The site on this pullulanase from Bacillales mixes greasy and charged chemistry at close quarters. A loop exposes Pro, Phe and Ile side chains right beside an Arg and an Asp, and the neighbouring strands scatter acids and bases among their valines. An antibody Fv had to cover the nonpolar patches without leaving charges buried and unpaired.

Target sequence: MLAISSYTVEQIRDPFGIIAGNRYEFMINLEIPEEDELYSENGVSVRAVVKEADGEVSIVTYDVMETTTQRILEFDLEDDEEEELAAFCKEHLPEG

Starting Fv: VH: EVQLVESGGGLVQPGGSLRLSCAASGFLVRFFYIHWVRQAPGKGLEWVASINHDFDFTSYADSVKGRFTISADTSKNTAYLQMNSLRAEDTAVYYCARQHNDGFGYWGQGTLVTVSS VL: DIQMTQSPSSLSASVGDRVTITCRASQSVNKYFAWYQQKPGKAPKLLIYSIDSLESGVPSRFSGSRSGTDFTLTISSLQPEDFATYYCQQVGNYTATFGQGTKVEIK

Modelled complex:
């Protein structure tokens, strides 16, 4: 289970009307125990871009990274963690 | 936080070329519209070009079509404006800006391009 | 292309005045209409997007409205920090167009 401490979200606007649906960029800060292999003094975050169409949300891409330095960590989320990430993003989309 | 930093401006002779860079941080250049807007000394704002890399979209003002090329390098999180066949009327401060809401909400500090013999 | 004619080109006003700036589009425009403020030596600042929506951190004394092809920026009570040049902008037909600007000066 992902331990999420905070997040921000921005809708990626399309004023030229190039694509259908909506896109969002999330920055999600995680709480990682000091004993965990993923732990970093600089914090750990997931940056995710998601798309939404007809209520369906899917992850376009994500990066696991250090919060303060933005250094990409070569870390893949497990399948259940990716499902949890998608569910979190779906529940926290900005109201239109 | 979201930041944009322009570089690459300078003095160039008519007919010459320059490449401007817009280094971005705090967001993925791949997914957001990036715009170039210029302002000649003592004049108003003029939109130059826009890109969204993920949408495979570029667009140009008529005044620069065929001479300027906007591009992005997603691995460097940087957008570029390649300016060829420069003319005196291209002399301006060049800003890069990012879309925020339905407007140009984030701006860099600008970089001066002077085209003079 | 859509042409944006902004009026007046300059105006003088006192602190506390109600200031109105108009931008006329040469043809019908969509909702992608914005207003920007610019002070000398600085980048422009987004004030209003989508005709009448305030950008974050913009004081409520600024408002936008539309009547047909005429768009209006209103400052209900001018403050010292509002002396600047203001630009309207339209996005449409895969291009963006700015008005020529209105300089607001202290009287």

Every structure and every verdict on binding here was computed, not measured. Numbering is sequential along each chain; antibody residues are marked heavy or light, and unmarked residues are the target's. The template is the best design so far.

Trial 1 combined heavy Y33R, S50R and Q99R. Heavy Tyr33 had lain along the loop from Arg13 to Phe16 and hydrogen-bonded to Asp14, while heavy Ser50 met Phe16 and heavy Gln99 met Pro15. The predicted hold on the target was far looser than the template's. No reliable pose emerged; three arginines were probably hard to bury against a partly nonpolar loop carrying its own Arg13.

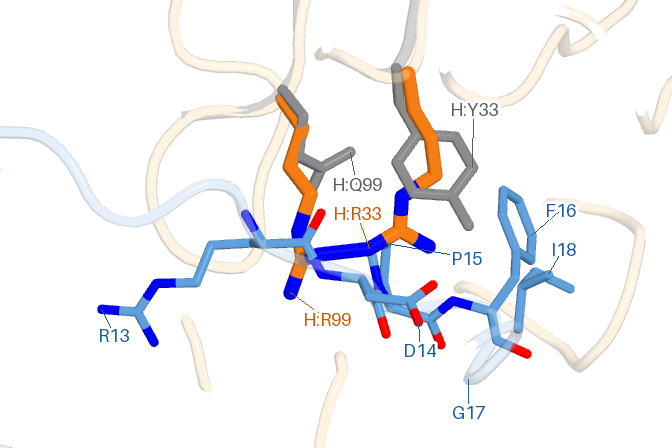
Heavy Y33R and Q99R, laid onto the earlier pose beside Arg13 to Ile18, with old side chains gray, new ones orange and target residues blue. Dashes in these pictures mark polar contacts in a single prediction; the text counts only contacts that most of the models share.

Trial 2 made light Y94M, replacing a CDR-L3 ring that rested on Phe16 and Ile18. The variant was predicted to bind less strongly than the template. Methionine reached only Ile18, and heavy Phe55 lost Asp14. Those losses may have mattered in this setting, without implying that the position needs a ring.

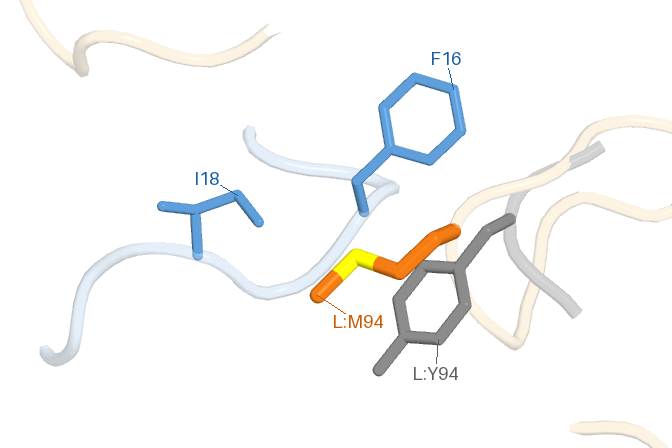
Light Y94M with Phe16 and Ile18.

Trial 3 brought heavy F27Y, Y33D and S50Q. Heavy Phe27 had only grazed Glu25, whereas heavy Tyr33 and Ser50 both met the loop. The variant was expected to fall far short of the template and could not be placed with confidence. Trading a ring for a carboxylate beside Asp14 was a plausible cause, though not isolated.

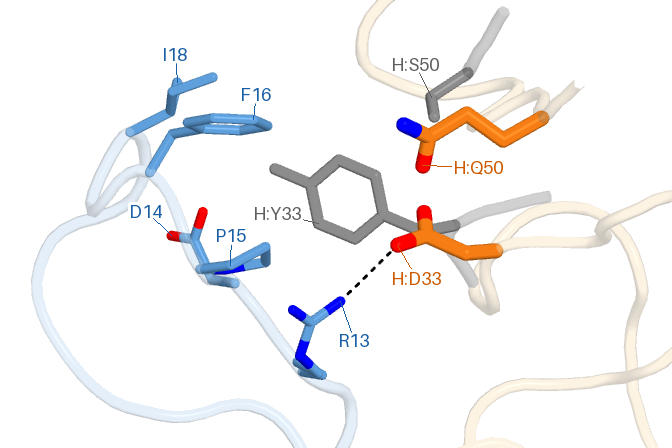
Heavy Y33D and S50Q with Arg13 to Phe16 and Ile18.

Trial 4 was heavy G26A, at a CDR-H1 glycine that skimmed Glu25. The modelled interaction was essentially unaffected. Alanine brushed Glu25 and Gln70, apparently too peripheral for a methyl to matter.

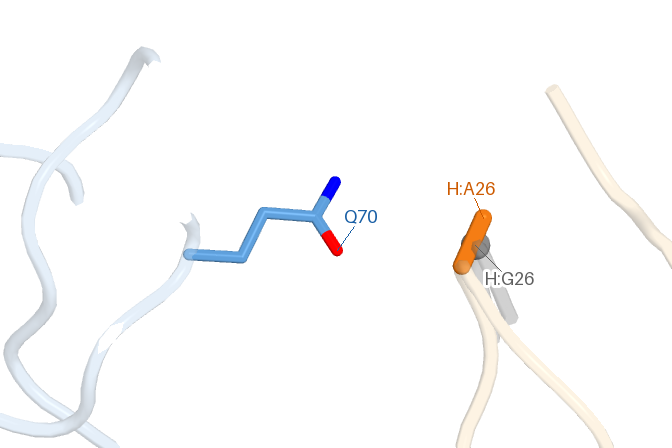
Heavy G26A with Gln70.

Trial 5 tested heavy Y33N alone, at the CDR-H1 tyrosine spanning Arg13 to Phe16. Predicted affinity was severely compromised. Asparagine still hydrogen-bonded to Asp14 but gave up all the packing, and heavy Phe55 lost Asp14. The hydrogen bond evidently could not stand in for the ring's broad surface.

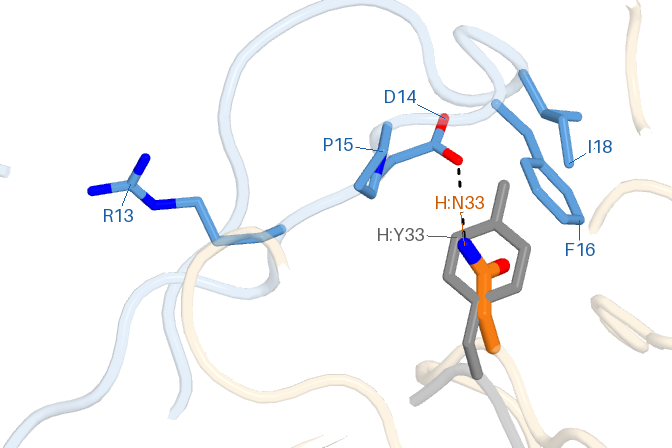
Heavy Y33N with Arg13 to Phe16 and Ile18.

Trial 6 joined heavy F27M, F32Y and F55Y. Heavy Phe27 had been marginal, heavy Phe32 lay against Glu10, Ile12 and Glu25, and heavy Phe55 against Asp14, Ile18, Ile19 and Arg23. The predicted hold stayed about as it was. Methionine found no lasting partner; both tyrosines kept their packing, and heavy Tyr32 added hydrogen bonds to both glutamates. Those bonds perhaps only repaid the cost of displacing water.

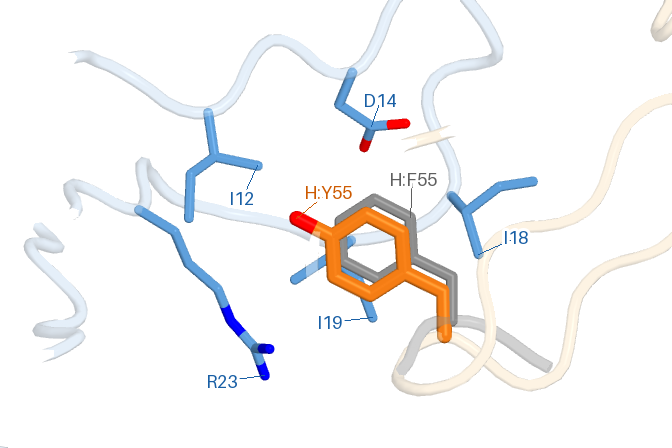
Heavy F55Y with Ile12, Asp14, Ile18, Ile19 and Arg23.

Trial 7 made heavy F27G, D54G and F55D, changing the residue near Glu25, the salt-bridge partner of Arg23 and the CDR-H2 ring over Ile18 and Ile19. Computed binding was much weaker than the template's, with no dependable pose. An acid facing two isoleucines and Asp14 looked unfavorable, and two new glycines may have loosened the antibody's loops.

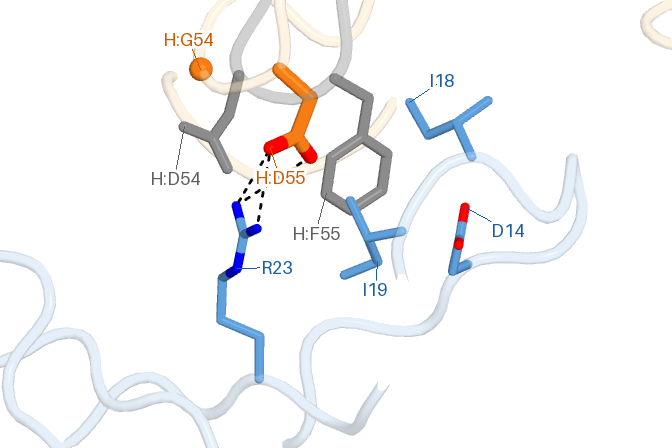
Heavy F55D and D54G with Asp14, Ile18, Ile19 and Arg23.

Trial 8 combined heavy G26Y, Y33L and F57L. Heavy Gly26 had sat at the rim, heavy Tyr33 along the loop, and heavy Phe57 against Phe16 and Ile18. The variant was expected to trail the template by a wide margin. Its placement was uncertain, but two leucines may have covered the loop less well than two flat rings.

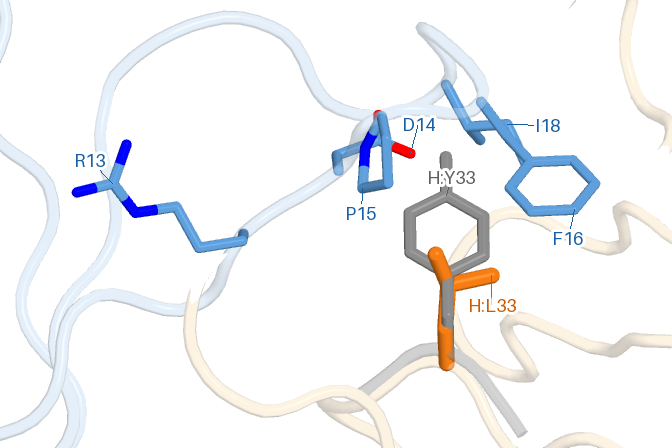
Heavy Y33L with Arg13 to Phe16 and Ile18.

Trial 9 paired heavy Y33L with heavy F55Y and D102N, altering two rings that met Asp14 and the CDR-H3 salt bridge to Arg13. The modelled interaction suffered badly. Leucine kept Pro15 and Phe16 but lost Arg13 and Asp14, and heavy Asn102 hardly reached Arg13. Heavy Tyr55 left Asp14 and hydrogen-bonded to Arg23, which heavy Phe31 now also touched. Given trial 5, the missing heavy Tyr33 was the likeliest cause.

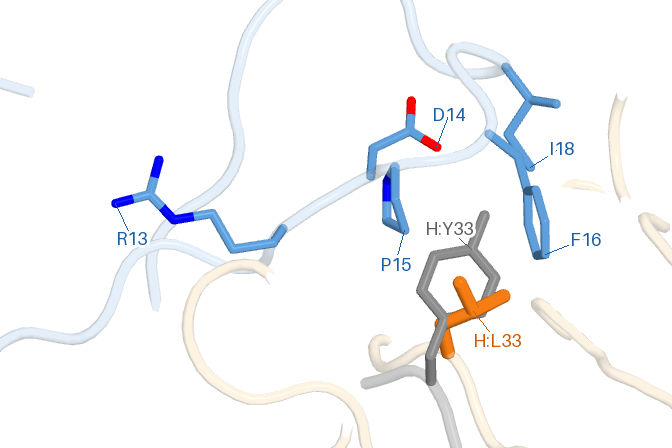
Heavy Y33L with Arg13 to Phe16 and Ile18.

Trial 10 introduced heavy L28E, S50K and Q99L. Heavy Leu28 had leaned on Arg47 and hydrogen-bonded through its backbone to Glu25; the other two touched Phe16 and Pro15. Predicted affinity dropped sharply, and no trustworthy pose resulted. A lysine against Phe16 or an acid near Glu25 could each have been responsible.

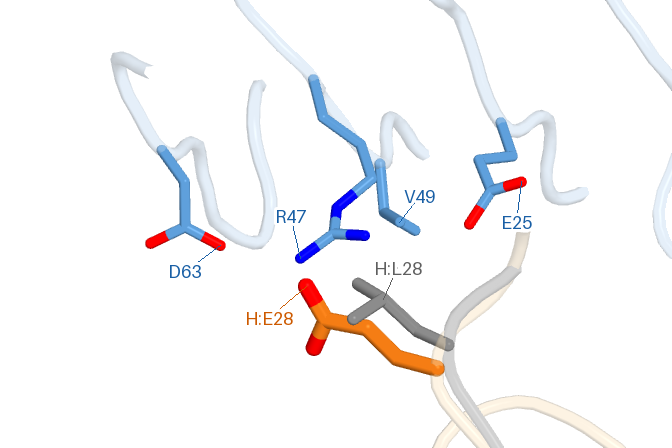
Heavy L28E, laid onto the earlier pose, with Glu25, Arg47, Val49 and Asp63.

Trial 11 made heavy G26Q and F57E with light Y32F. The old residues had skimmed Glu25, covered Phe16 and Ile18, and touched Pro15, respectively. The predicted hold was far looser, and the complex was poorly defined. A charge on the Phe16 and Ile18 patch seemed the most suspect of the three changes.

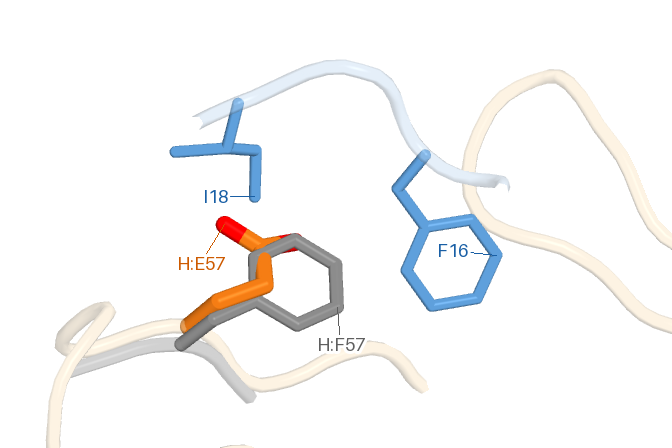
Heavy F57E with Phe16 and Ile18.

Trial 12 combined heavy Y33R and D54E with light Y94L, affecting the ring along the loop, the bridge to Arg23 and a contact with Phe16 and Ile18. The variant was predicted to bind far less strongly. Without a credible pose, the best guess was again the removal of heavy Tyr33.

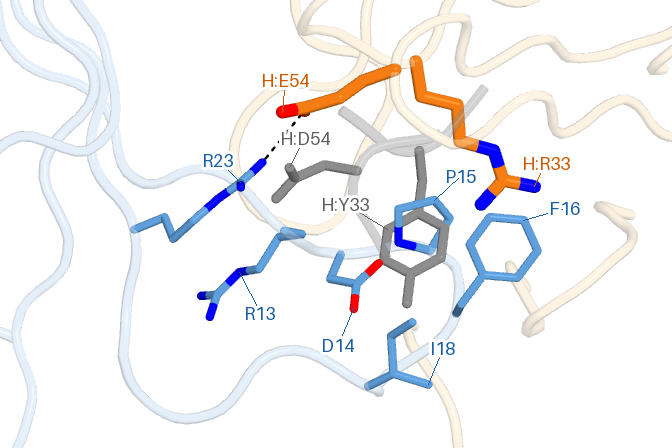
Heavy Y33R and D54E with Arg13 to Phe16, Ile18 and Arg23.

Trial 13 was light V91E, at a CDR-L3 valine touching Pro15 and Phe16. The variant was expected to surpass the template, and it became the new one. Glutamate kept only Pro15, and heavy Ser50 lost Phe16, so the contacts did not explain the gain. Attraction to nearby Arg13 was conceivable, but no salt bridge appeared at this stage.

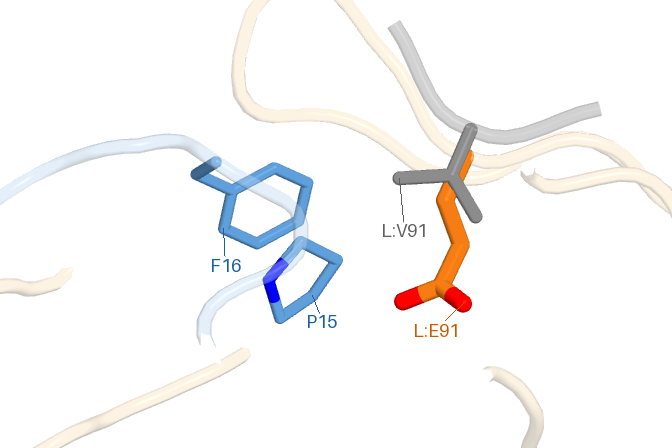
Light V91E with Pro15 and Phe16.

Trial 14 added heavy F32Y and N101D with light Y94N. Heavy Phe32 had covered Glu10, Ile12 and Glu25, heavy Asn101 grazed Arg13, and light Tyr94 met Phe16 and Ile18. The modelled interaction was about the same, and the template stayed. Heavy Tyr32 kept its packing and hydrogen-bonded to Glu25, and heavy His100 bonded to Glu10, while the other two new residues made only glancing contacts. Heavy Leu28 lost its bond to Glu25 and heavy Asp54 its bridge to Arg23, so gains and losses may have cancelled.

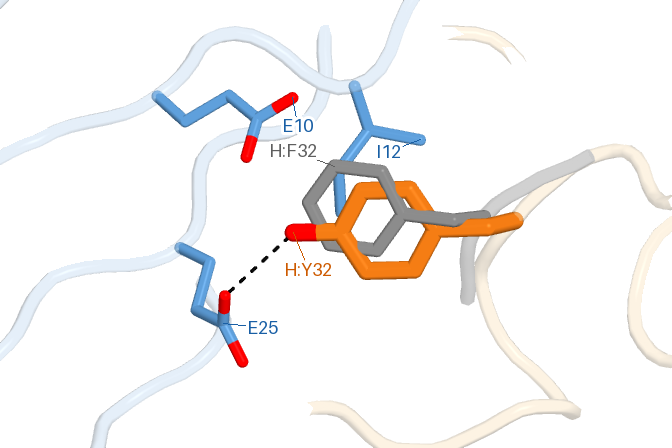
Heavy F32Y with Glu10, Ile12 and Glu25.

Trial 15 made heavy F32Y, Y33D and F55Y, at the rings over Ile12, over Arg13 to Phe16, and over Asp14, Ile18 and Ile19. Predicted affinity was heavily compromised, with no settled pose. Both new tyrosines had been tolerated in trial 6, which pointed to heavy Y33D.

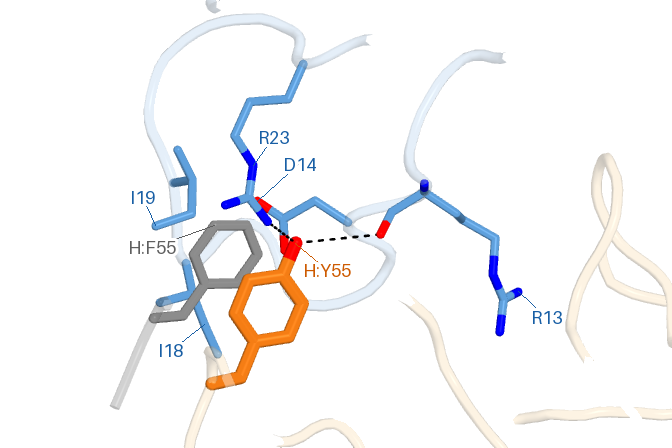
Heavy F55Y with Arg13, Asp14, Ile18, Ile19 and Arg23.

Trial 16 tested heavy F32N alone, at the ring against Glu10, Ile12 and Glu25. The predicted hold became much looser. Asparagine only brushed Ile12 and Glu25. Since tyrosine had been tolerated, the position seemed to need a ring's bulk.

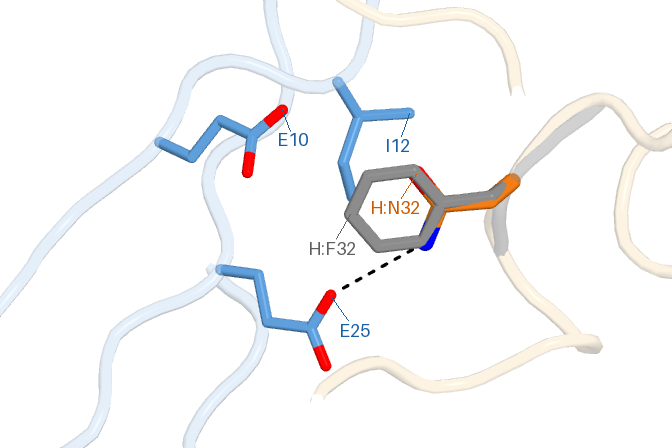
Heavy F32N with Glu10, Ile12 and Glu25.

Trial 17 combined heavy Q99F with light Y94N and T95L. Heavy Gln99 had touched Pro15, light Tyr94 covered Phe16 and Ile18, and light Thr95 grazed Phe16. The variant was predicted to bind more strongly and became the template. Heavy Phe99 lay against both Arg13 and Pro15, light Asn94 had no stable contact, and light Leu95 remained marginal. Heavy Tyr33 gained Ile18, and heavy Ser50 and Ser59 gained Phe16, while heavy Phe55 lost Asp14 and light Glu91 lost Pro15. A ring suits both proline and arginine as a partner, though its contribution was not isolated.

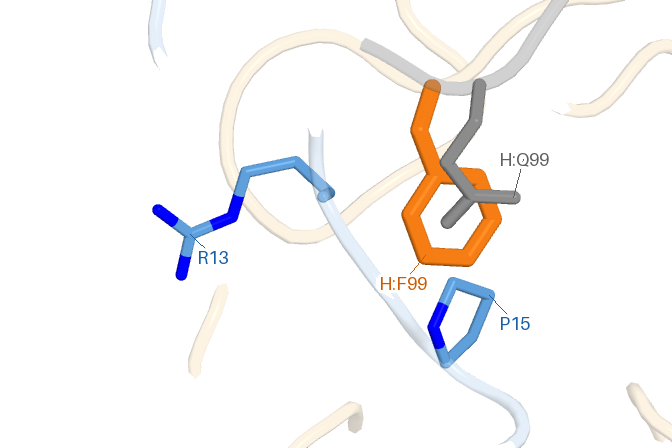
Heavy Q99F with Arg13 and Pro15.

Trial 18 made heavy F31Y, D54L and D102N. Heavy Phe31 had rested on Val49, Val60 and Thr61, and the two aspartates had bridged to Arg23 and Arg13. The variant was expected to outdo the template and replaced it. Heavy Tyr31 lay against Glu25, Arg47, Val49 and Thr61, hydrogen-bonding to Asp63 and the backbones of Arg47 and Asp63. Heavy Leu54 took up Val49 and Val60, and heavy Asn102 both contacted and hydrogen-bonded to Arg13. Heavy Arg30 gained Thr61 and a salt bridge to Asp63, while heavy Leu28 gained Met65 but lost its bond to Glu25, and heavy Tyr33 lost Ile18. Broader engagement of the strands probably outweighed the two surrendered salt bridges, with credit belonging to the set.

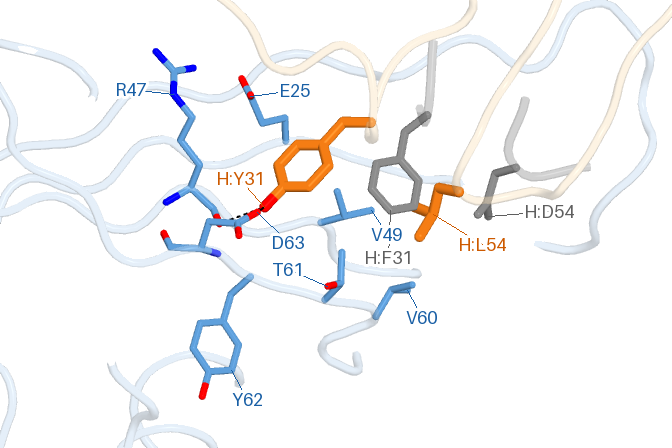
Heavy F31Y and D54L with Glu25, Arg47, Val49 and Val60 to Asp63.

That design was the best overall, with a confidently modelled interface and far stronger predicted binding than the start. It carried heavy F31Y, D54L, Q99F and D102N and light V91E, Y94N and T95L. In its model, light Glu91 formed a salt bridge with Arg13.

Final Fv: VH: EVQLVESGGGLVQPGGSLRLSCAASGFLVRYFYIHWVRQAPGKGLEWVASINHLFDFTSYADSVKGRFTISADTSKNTAYLQMNSLRAEDTAVYYCARFHNNGFGYWGQGTLVTVSS VL: DIQMTQSPSSLSASVGDRVTITCRASQSVNKYFAWYQQKPGKAPKLLIYSIDSLESGVPSRFSGSRSGTDFTLTISSLQPEDFATYYCQQEGNNLATFGQGTKVEIK

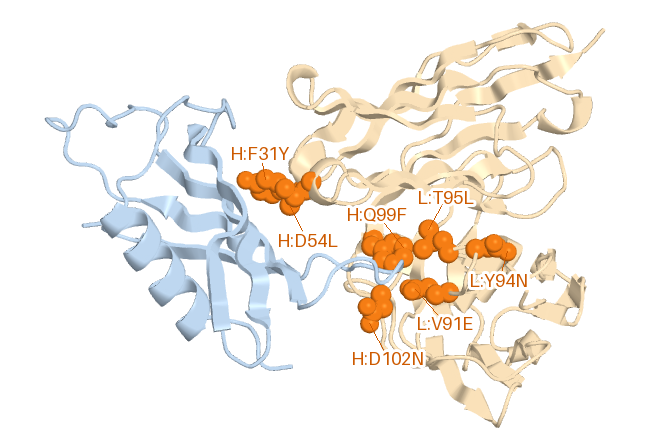
The final complex, with the target pale blue, the antibody pale orange and the mutated side chains as orange spheres.

The predictions favored aromatic cover for this site: tyrosine at heavy 33 along Arg13 to Phe16, and phenylalanine or tyrosine at heavy 32 over Ile12. On evidence from combined mutations, they also favored rings at heavy 55 and 57 over Ile18 and its neighbours, phenylalanine at heavy 99 against Arg13 and Pro15, and tyrosine at heavy 31 with leucine at heavy 54 on the strands. Charge fitted where it could find a partner, as with light Glu91 and Arg13, heavy Arg98 and Glu10, and heavy Arg30 and Asp63, although the original bridges from heavy 54 and 102 could be traded away. The predictions argued against replacing heavy Tyr33, shrinking heavy Phe32, or putting charged side chains at heavy 50, 55 or 57, where they would face the nonpolar part of the loop.